The target is a BrnT family toxin from Pseudomonadota.

Target sequence: MEIDYDPAKNAKNLRERGLSFDSVVDFDFSTAMFVIDTRREYGEVRWRALGQLHGRLHALVFTQTPVGVRVISFRKANRREVQRYEQATQP

Starting binder sequence: DKEEEIEKAYKKLKRFIKNLFKNIFGKDVDEKKVNKAMKKLKKAKSPEEAKEVVKELLAEHGIPADNEEYGPEYELFMLLFSFEWKKYKKVKKQ

Structure prediction before any mutation:
């Protein structure tokens, strides 16, 4: 899986959150929740995913590329997102 | 033991497919159909062969390649599956 992004956005995220977009390679897509992000129209589908990274739930916004993903946003999940994930993964 | 590692990777790939069906399509995969697909995936020699196996599995659940209801979901499934199958294949080659 190749991870693509705007280098300036990655540098900002690393500086402000201590979180490199390169770490998306370790994001657990297999247990993630997915919804299409309809906030803006960009000519490509944007996905919002809630999934685990090193034991902590994260929120990932990405678009699909032929060889991987292009990261738009990557951060720790907030409390409401954690609650939504837990409710959706309960039997 | 290499045989144990291959078996663990096989079970992990099956669980991955079942989880993706639920998490992307909201569907529980048919156990007999996924088991049949897994037997074919065990024999698949290329990414193209592996993709054809899961295309059949998706079509058997009402999600053919040309469906209009799940277009982006289908493409996401195929992408994520392709990377997980490569991980499984790498274990078998070791």

Nothing was tested in an assay, so all structures and effects on binding described here are model predictions.

The first variant combined L20F and N23Q in helix 1 of the binder. In simulations of the complex, it was predicted to bind more favorably than the starting sequence. L20 had only grazed target F29 and S30, whereas F20 rested against target F34. N23 had hydrogen bonded to the target backbone at S30 and A32; the longer Q23 bonded to the backbone at A32 and F34 and lay against M33. Binder K12 also gained a salt bridge to target D28. Aromatic packing and a better-placed amide could both have helped, and the pair was carried forward in the parent sequence.

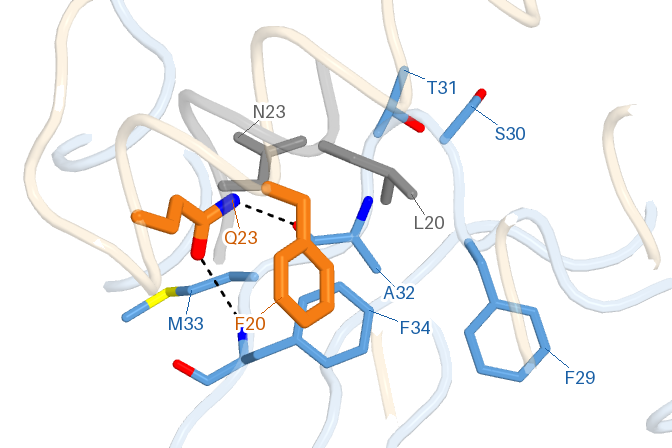
N23Q and L20F near target F29 to F34, with old side chains in gray, new ones in orange and target residues in blue. In every panel, a dashed line is a polar contact in that particular model; the discussion ignores those that don't recur across predictions.

Next came I24Q alone, also in helix 1. Its computed outcome was positive for binding. I24 had made nonpolar contact with target F34 and W47, while Q24 formed a hydrogen bond to the backbone of F34. That residue lies in a strand, where exposed backbone groups can accept a polar partner, something isoleucine's side chain cannot provide. This probably explains the gain, and Q24 joined the parent sequence.

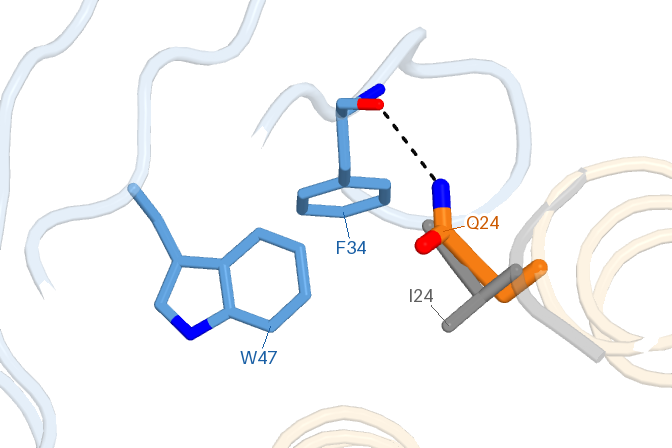
I24Q beside target F34 and W47.

With I6V in helix 1 and V53I in helix 3, binding was expected to stay about level with the parent sequence. Neither position had lasting contact with the target before or after. Removing or adding a methyl group away from the interface apparently mattered little, and neither mutation was kept.

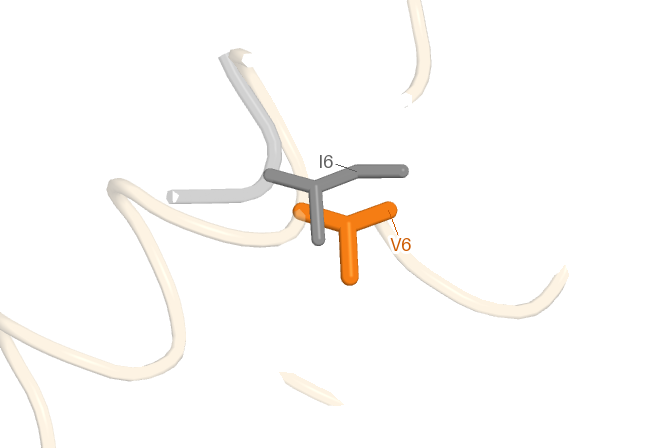
I6V, with no target residue near enough to be drawn.

The variant carrying R15Q and F16Y in helix 1 was predicted to bind less favorably than the parent sequence. Position 15 still touched target T31, position 16 still touched target S30, and binder N19 even gained a hydrogen bond to the backbone of target A32. The contacts did not explain the decline, and the variant was dropped.

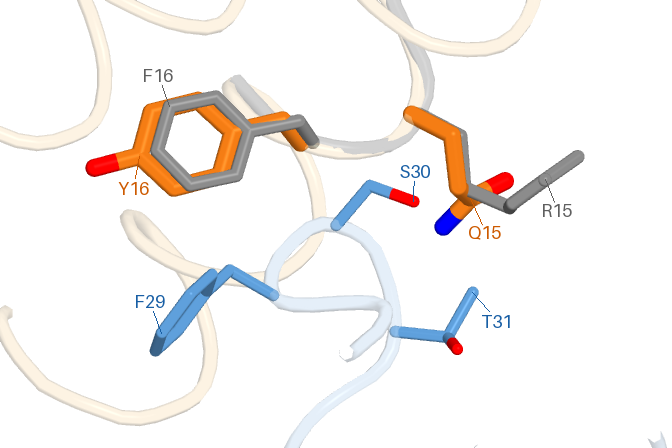
R15Q and F16Y beside target F29, S30 and T31.

For E73Q with K86E, both in helix 4, the computed effect on binding was favorable. Q73 lay against target W47 just as E73 had, and position 86 stayed clear of the target. A neutral amide may be cheaper than a carboxylate to shield from water beside a tryptophan, but the contacts showed no cause, and K86E could have contributed. Both mutations entered the parent sequence.

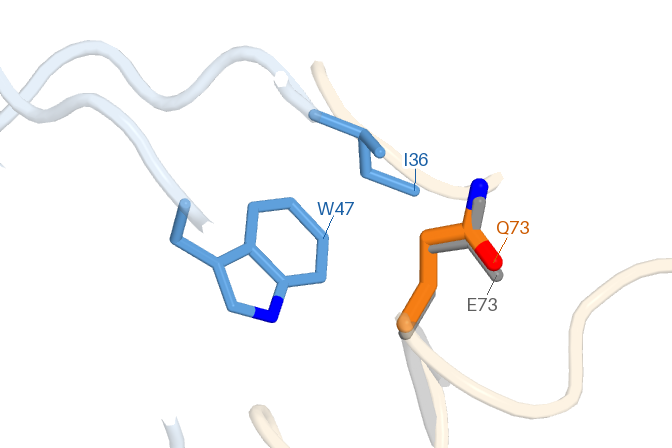
E73Q with target I36 and W47.

Once F20Q in helix 1 and L79W in helix 4 were introduced, binding was expected to fall sharply. Q20 still touched target F34 and added hydrogen bonds to the backbone of S30 and A32. L79 had sat against target Q64 and G68; W79 also reached M1, F62 and V69 and bonded to the backbone of T65. However, the hydrogen bonds from binder Q24 to target F34 and from binder E75 to target Q64 disappeared. The bulky indole or the loss of the ring at position 20 may have disturbed the fit. The variant was discarded.

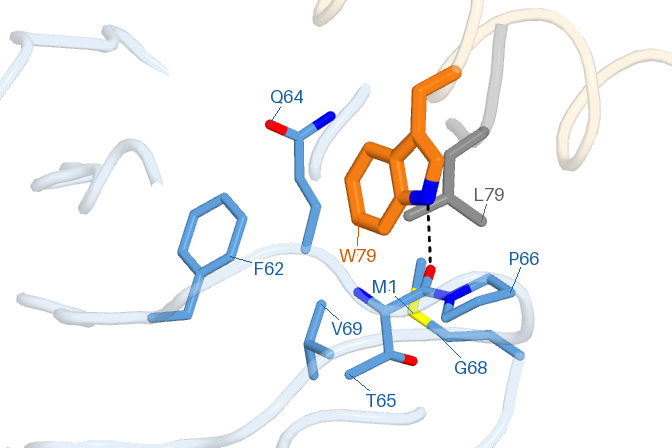
L79W among target M1, F62, Q64, T65, P66, G68 and V69.

In simulations, a variant with L80P and F83M in helix 4 was predicted to bind far less favorably than the parent sequence. L80 had nestled against target F29 and F34, and F83 against target M1, but the mutated binder could not be placed reliably on the target. Proline lacks the backbone NH that a helix needs, so it may have distorted helix 4 while removing a hydrophobic contact. Neither mutation was retained.

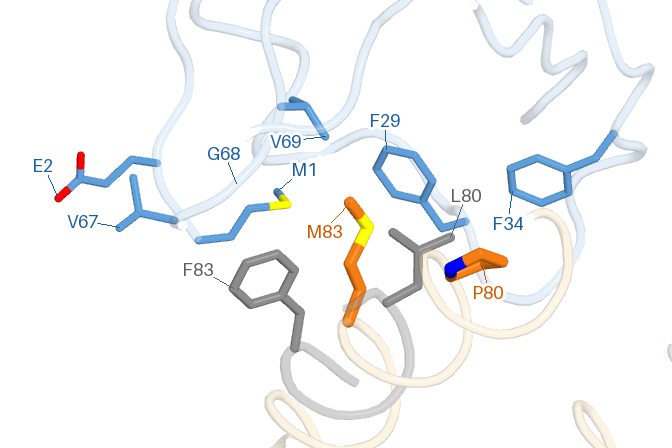
F83M and L80P with target M1, E2, F29, F34, V67, G68 and V69.

Pairing F16H with Q23K in helix 1 was computed to be negative for binding. H16 stayed against target S30 and added a hydrogen bond to its backbone. K23 bonded to the backbone of target A88, giving up glutamine's contacts with A32, M33 and F34. An amide can both donate and accept hydrogen bonds, while lysine only donates, which may make it a poorer match for this stretch of backbone. The parent sequence stayed as it was.

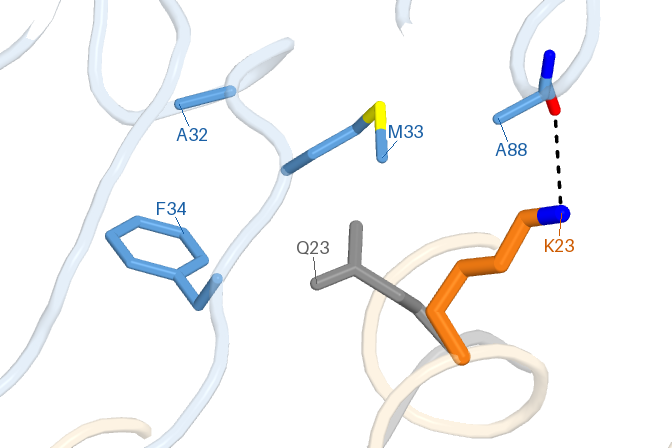
Q23K with target A32, M33, F34 and A88.

After L79I and K87M in helix 4, binding was expected to remain roughly unchanged. I79 touched target Q64 and G68 as leucine had, and position 87 made no persistent contact in either form. The backbone hydrogen bonds from binder E75 and L76 to target Q64 were lost, while binder F16 gained contact with target F29. Position 79 seemed to tolerate an aliphatic side chain of the same size, but the variant was not adopted.

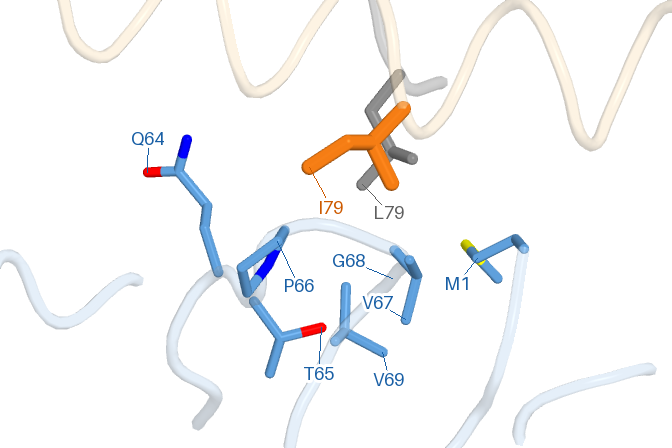
L79I beside target M1 and Q64 to V69.

Another helix 4 variant joined L80P to F83L. Its modelled binding was much less favorable than that of the parent sequence. Again no trustworthy arrangement of the complex emerged, leaving no assurance that the contacts of position 80 with target F29 and F34, or of position 83 with target M1, survived. The same result with different hydrophobic residues at position 83 pointed toward the shared proline. This variant was also set aside.

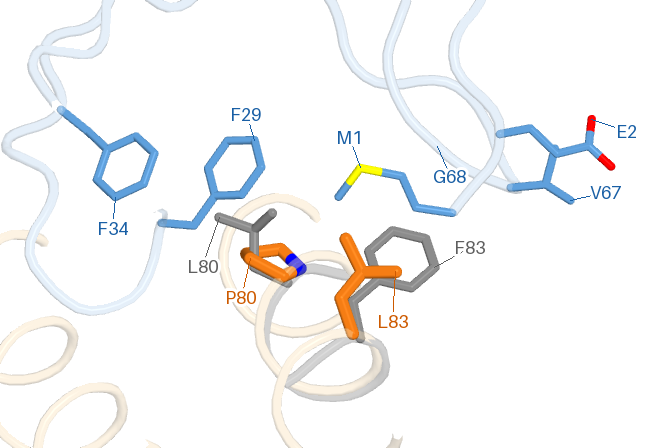
F83L and L80P laid onto the earlier design's pose, with target M1, E2, F29, F34, V67 and G68.

The computed outcome of Q23S in helix 1 with Q73V in helix 4 was strongly negative for binding. V73 still met target W47, but S23 had none of glutamine's hold on target A32, M33 and F34. Serine can form hydrogen bonds, yet it was probably too short to span this gap. Valine, which is less suited to helices than glutamine, may have added to the cost. Both glutamines stayed.

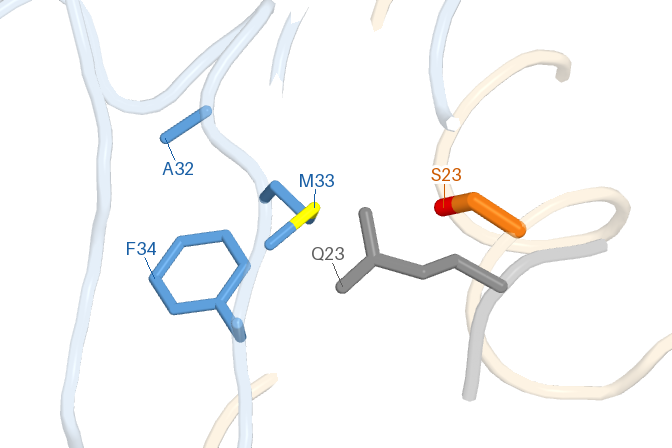
Q23S opposite target A32, M33 and F34.

With F16Y in helix 1 and L76M in helix 4, binding was expected to decrease. Y16 touched target S30 as F16 did. L76 had fitted against target F34, W47 and F62, with its backbone hydrogen bonded to Q64. M76 still touched W47, F62 and Q64 but lost both F34 and the hydrogen bond. Flexible methionine may fill this aromatic pocket less well than branched leucine, although F16Y had already appeared in a variant predicted to be weaker. The pair was not kept.

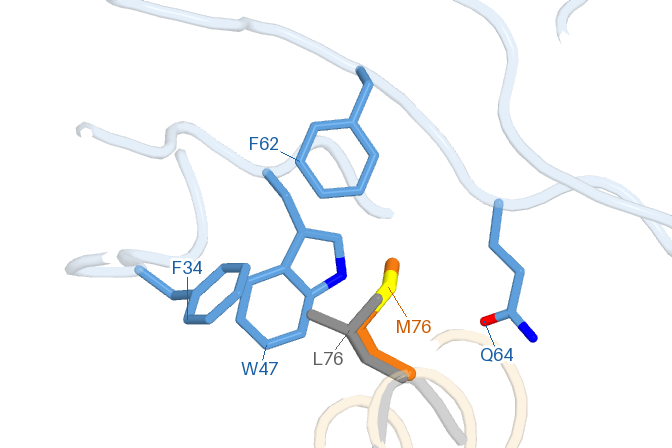
L76M with target F34, W47, F62 and Q64.

Simulations of L76D with F83K, both in helix 4, predicted far less favorable binding than for the parent sequence. The binder's position on the target became too uncertain to assign contacts. Both mutations put a charge where a hydrophobic side chain had been: aspartate facing target F34, W47 and F62, and lysine facing target M1. Burying a charge without a partner is costly, which likely contributed, and the variant was rejected.

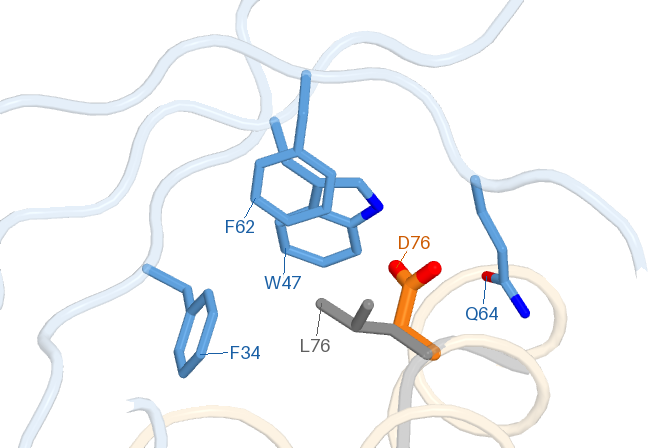
L76D laid onto the earlier design's pose, with target F34, W47, F62 and Q64.

F20N in helix 1 together with E75T in helix 4 had a large negative computed effect on binding. N20 left target F34 and hydrogen bonded to the backbone of F29, while binder Q23 and Q24 lost their bonds to target A32 and F34, respectively. T75 touched target Q64 but lacked the earlier backbone hydrogen bond. As with F20Q, a polar residue at position 20 coincided with loss of the Q24 bond, suggesting that the phenyl ring helps seat helix 1. The parent sequence was unchanged.

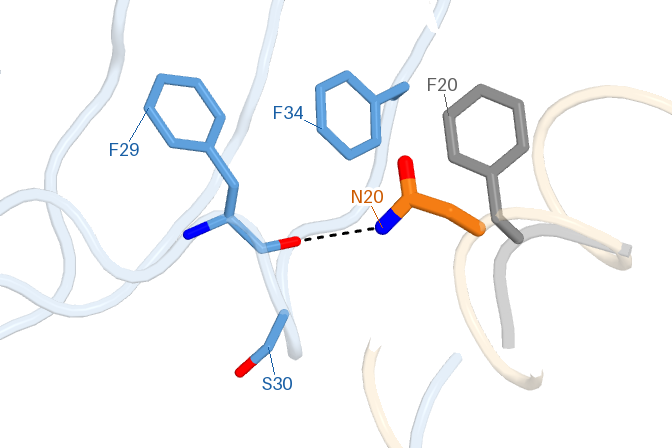
F20N near target F29, S30 and F34.

Once E75R and F83V were placed in helix 4, binding was expected to increase relative to the parent sequence. R75 kept the hydrogen bond to target Q64, which uses the binder's backbone and so can survive a change of side chain. V83 touched target M1 as F83 had, so an aromatic ring was apparently unnecessary there. The contacts did not reveal whether the charge reversal or the smaller side chain helped. Both mutations were carried forward.

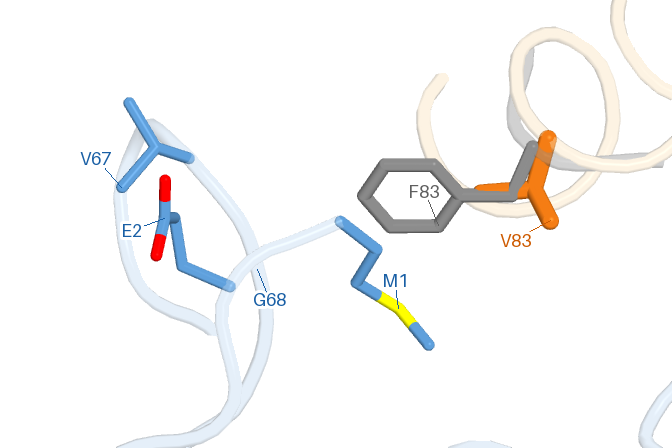
F83V with target M1, E2, V67 and G68.

A variant with R15T in helix 1 and Y70F in a binder loop was predicted to bind about as favorably as the parent sequence. R15 had only brushed target T31, and T15 made no consistent contact. Position 70 did not engage the target with or without its hydroxyl. Both positions appeared peripheral, and the mutations were left out.

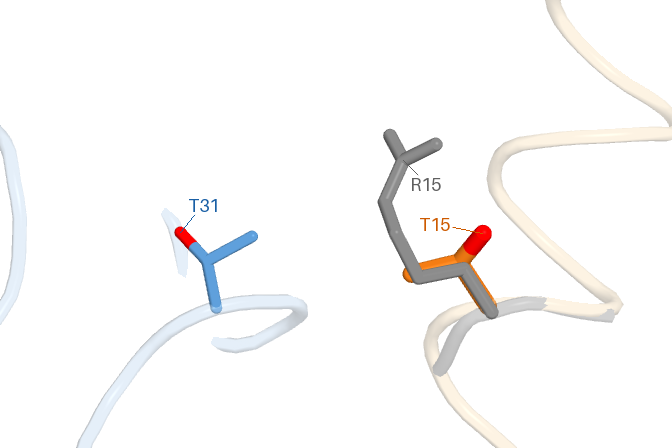
R15T near target T31.

For F16H in helix 1 with L79H in helix 4, the computed outcome was a steep decline in binding. H16 remained against target S30. L79 had been seated against target M1, Q64 and G68, whereas H79 only skimmed these residues and V67. A flat, polar imidazole may fit this surface less well than an aliphatic side chain, though F16H could share the responsibility. Neither was retained.

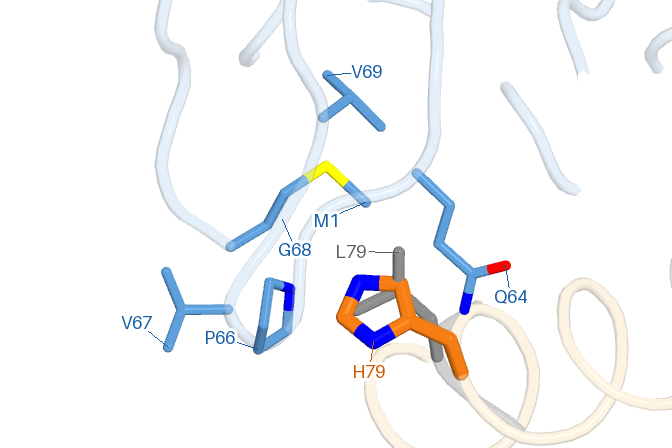
L79H with target M1, Q64, P66, V67, G68 and V69.

With Q24E in helix 1 and L76W in helix 4, binding was expected to weaken relative to the parent sequence. E24 touched target F34 but lost the hydrogen bond to its backbone; a charged carboxylate cannot donate one as an amide can. W76 kept leucine's contacts and extended to target M1, F29 and V69, yet binder Q23 lost its grip on target A32, M33 and F34. The larger ring may have pushed helix 1 out of place, or E24 may have loosened it. The variant was dropped.

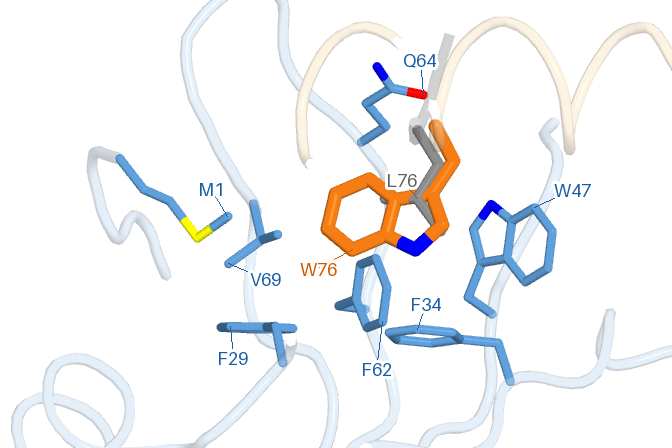
L76W among target M1, F29, F34, W47, F62, Q64 and V69.

The best design overall was therefore the variant that added E75R and F83V to L20F, N23Q, I24Q, E73Q and K86E. It was predicted to bind far better than the starting sequence, with a confidently modelled interface.

Final binder sequence: DKEEEIEKAYKKLKRFIKNFFKQQFGKDVDEKKVNKAMKKLKKAKSPEEAKEVVKELLAEHGIPADNEEYGPQYRLFMLLFSVEWEKYKKVKKQ

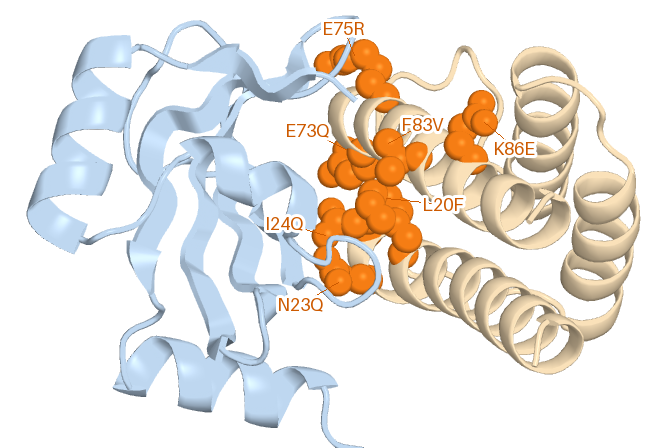
The whole final complex, with the target in pale blue, the binder in pale orange and side chains that differ from the start as orange spheres.

Against this target, the predictions favor a binder that combines hydrophobic packing with hydrogen bonds to exposed backbone. On helix 1, they favor phenylalanine at position 20 against target F34, and glutamines at positions 23 and 24, whose long, neutral side chains reach the target backbone at A32 and F34. Phenylalanine also appears preferable at position 16, beside target S30. Only I24Q was tested alone, so the other preferences are inferred from paired mutations.

On helix 4, the predictions favor leucine at position 76 against target F34, W47 and F62, leucine at position 80 against target F29 and F34, and leucine or isoleucine at position 79 near target Q64 and G68. A small hydrophobic residue suffices at position 83, by target M1. Binder P72 against target I36 and V45, Q73 against target W47, and backbone hydrogen bonds from R75 and L76 to target Q64 complete the modelled interface.

The predictions argue against proline at binder position 80, charge at position 76, polar residues at position 20, and short or charged replacements for the helix 1 glutamines. They also disfavor histidine at position 79 and tryptophan at 76 or 79. Each variant with such a tryptophan touched more of the target at that position, but lost hydrogen bonds elsewhere and was predicted to bind less well.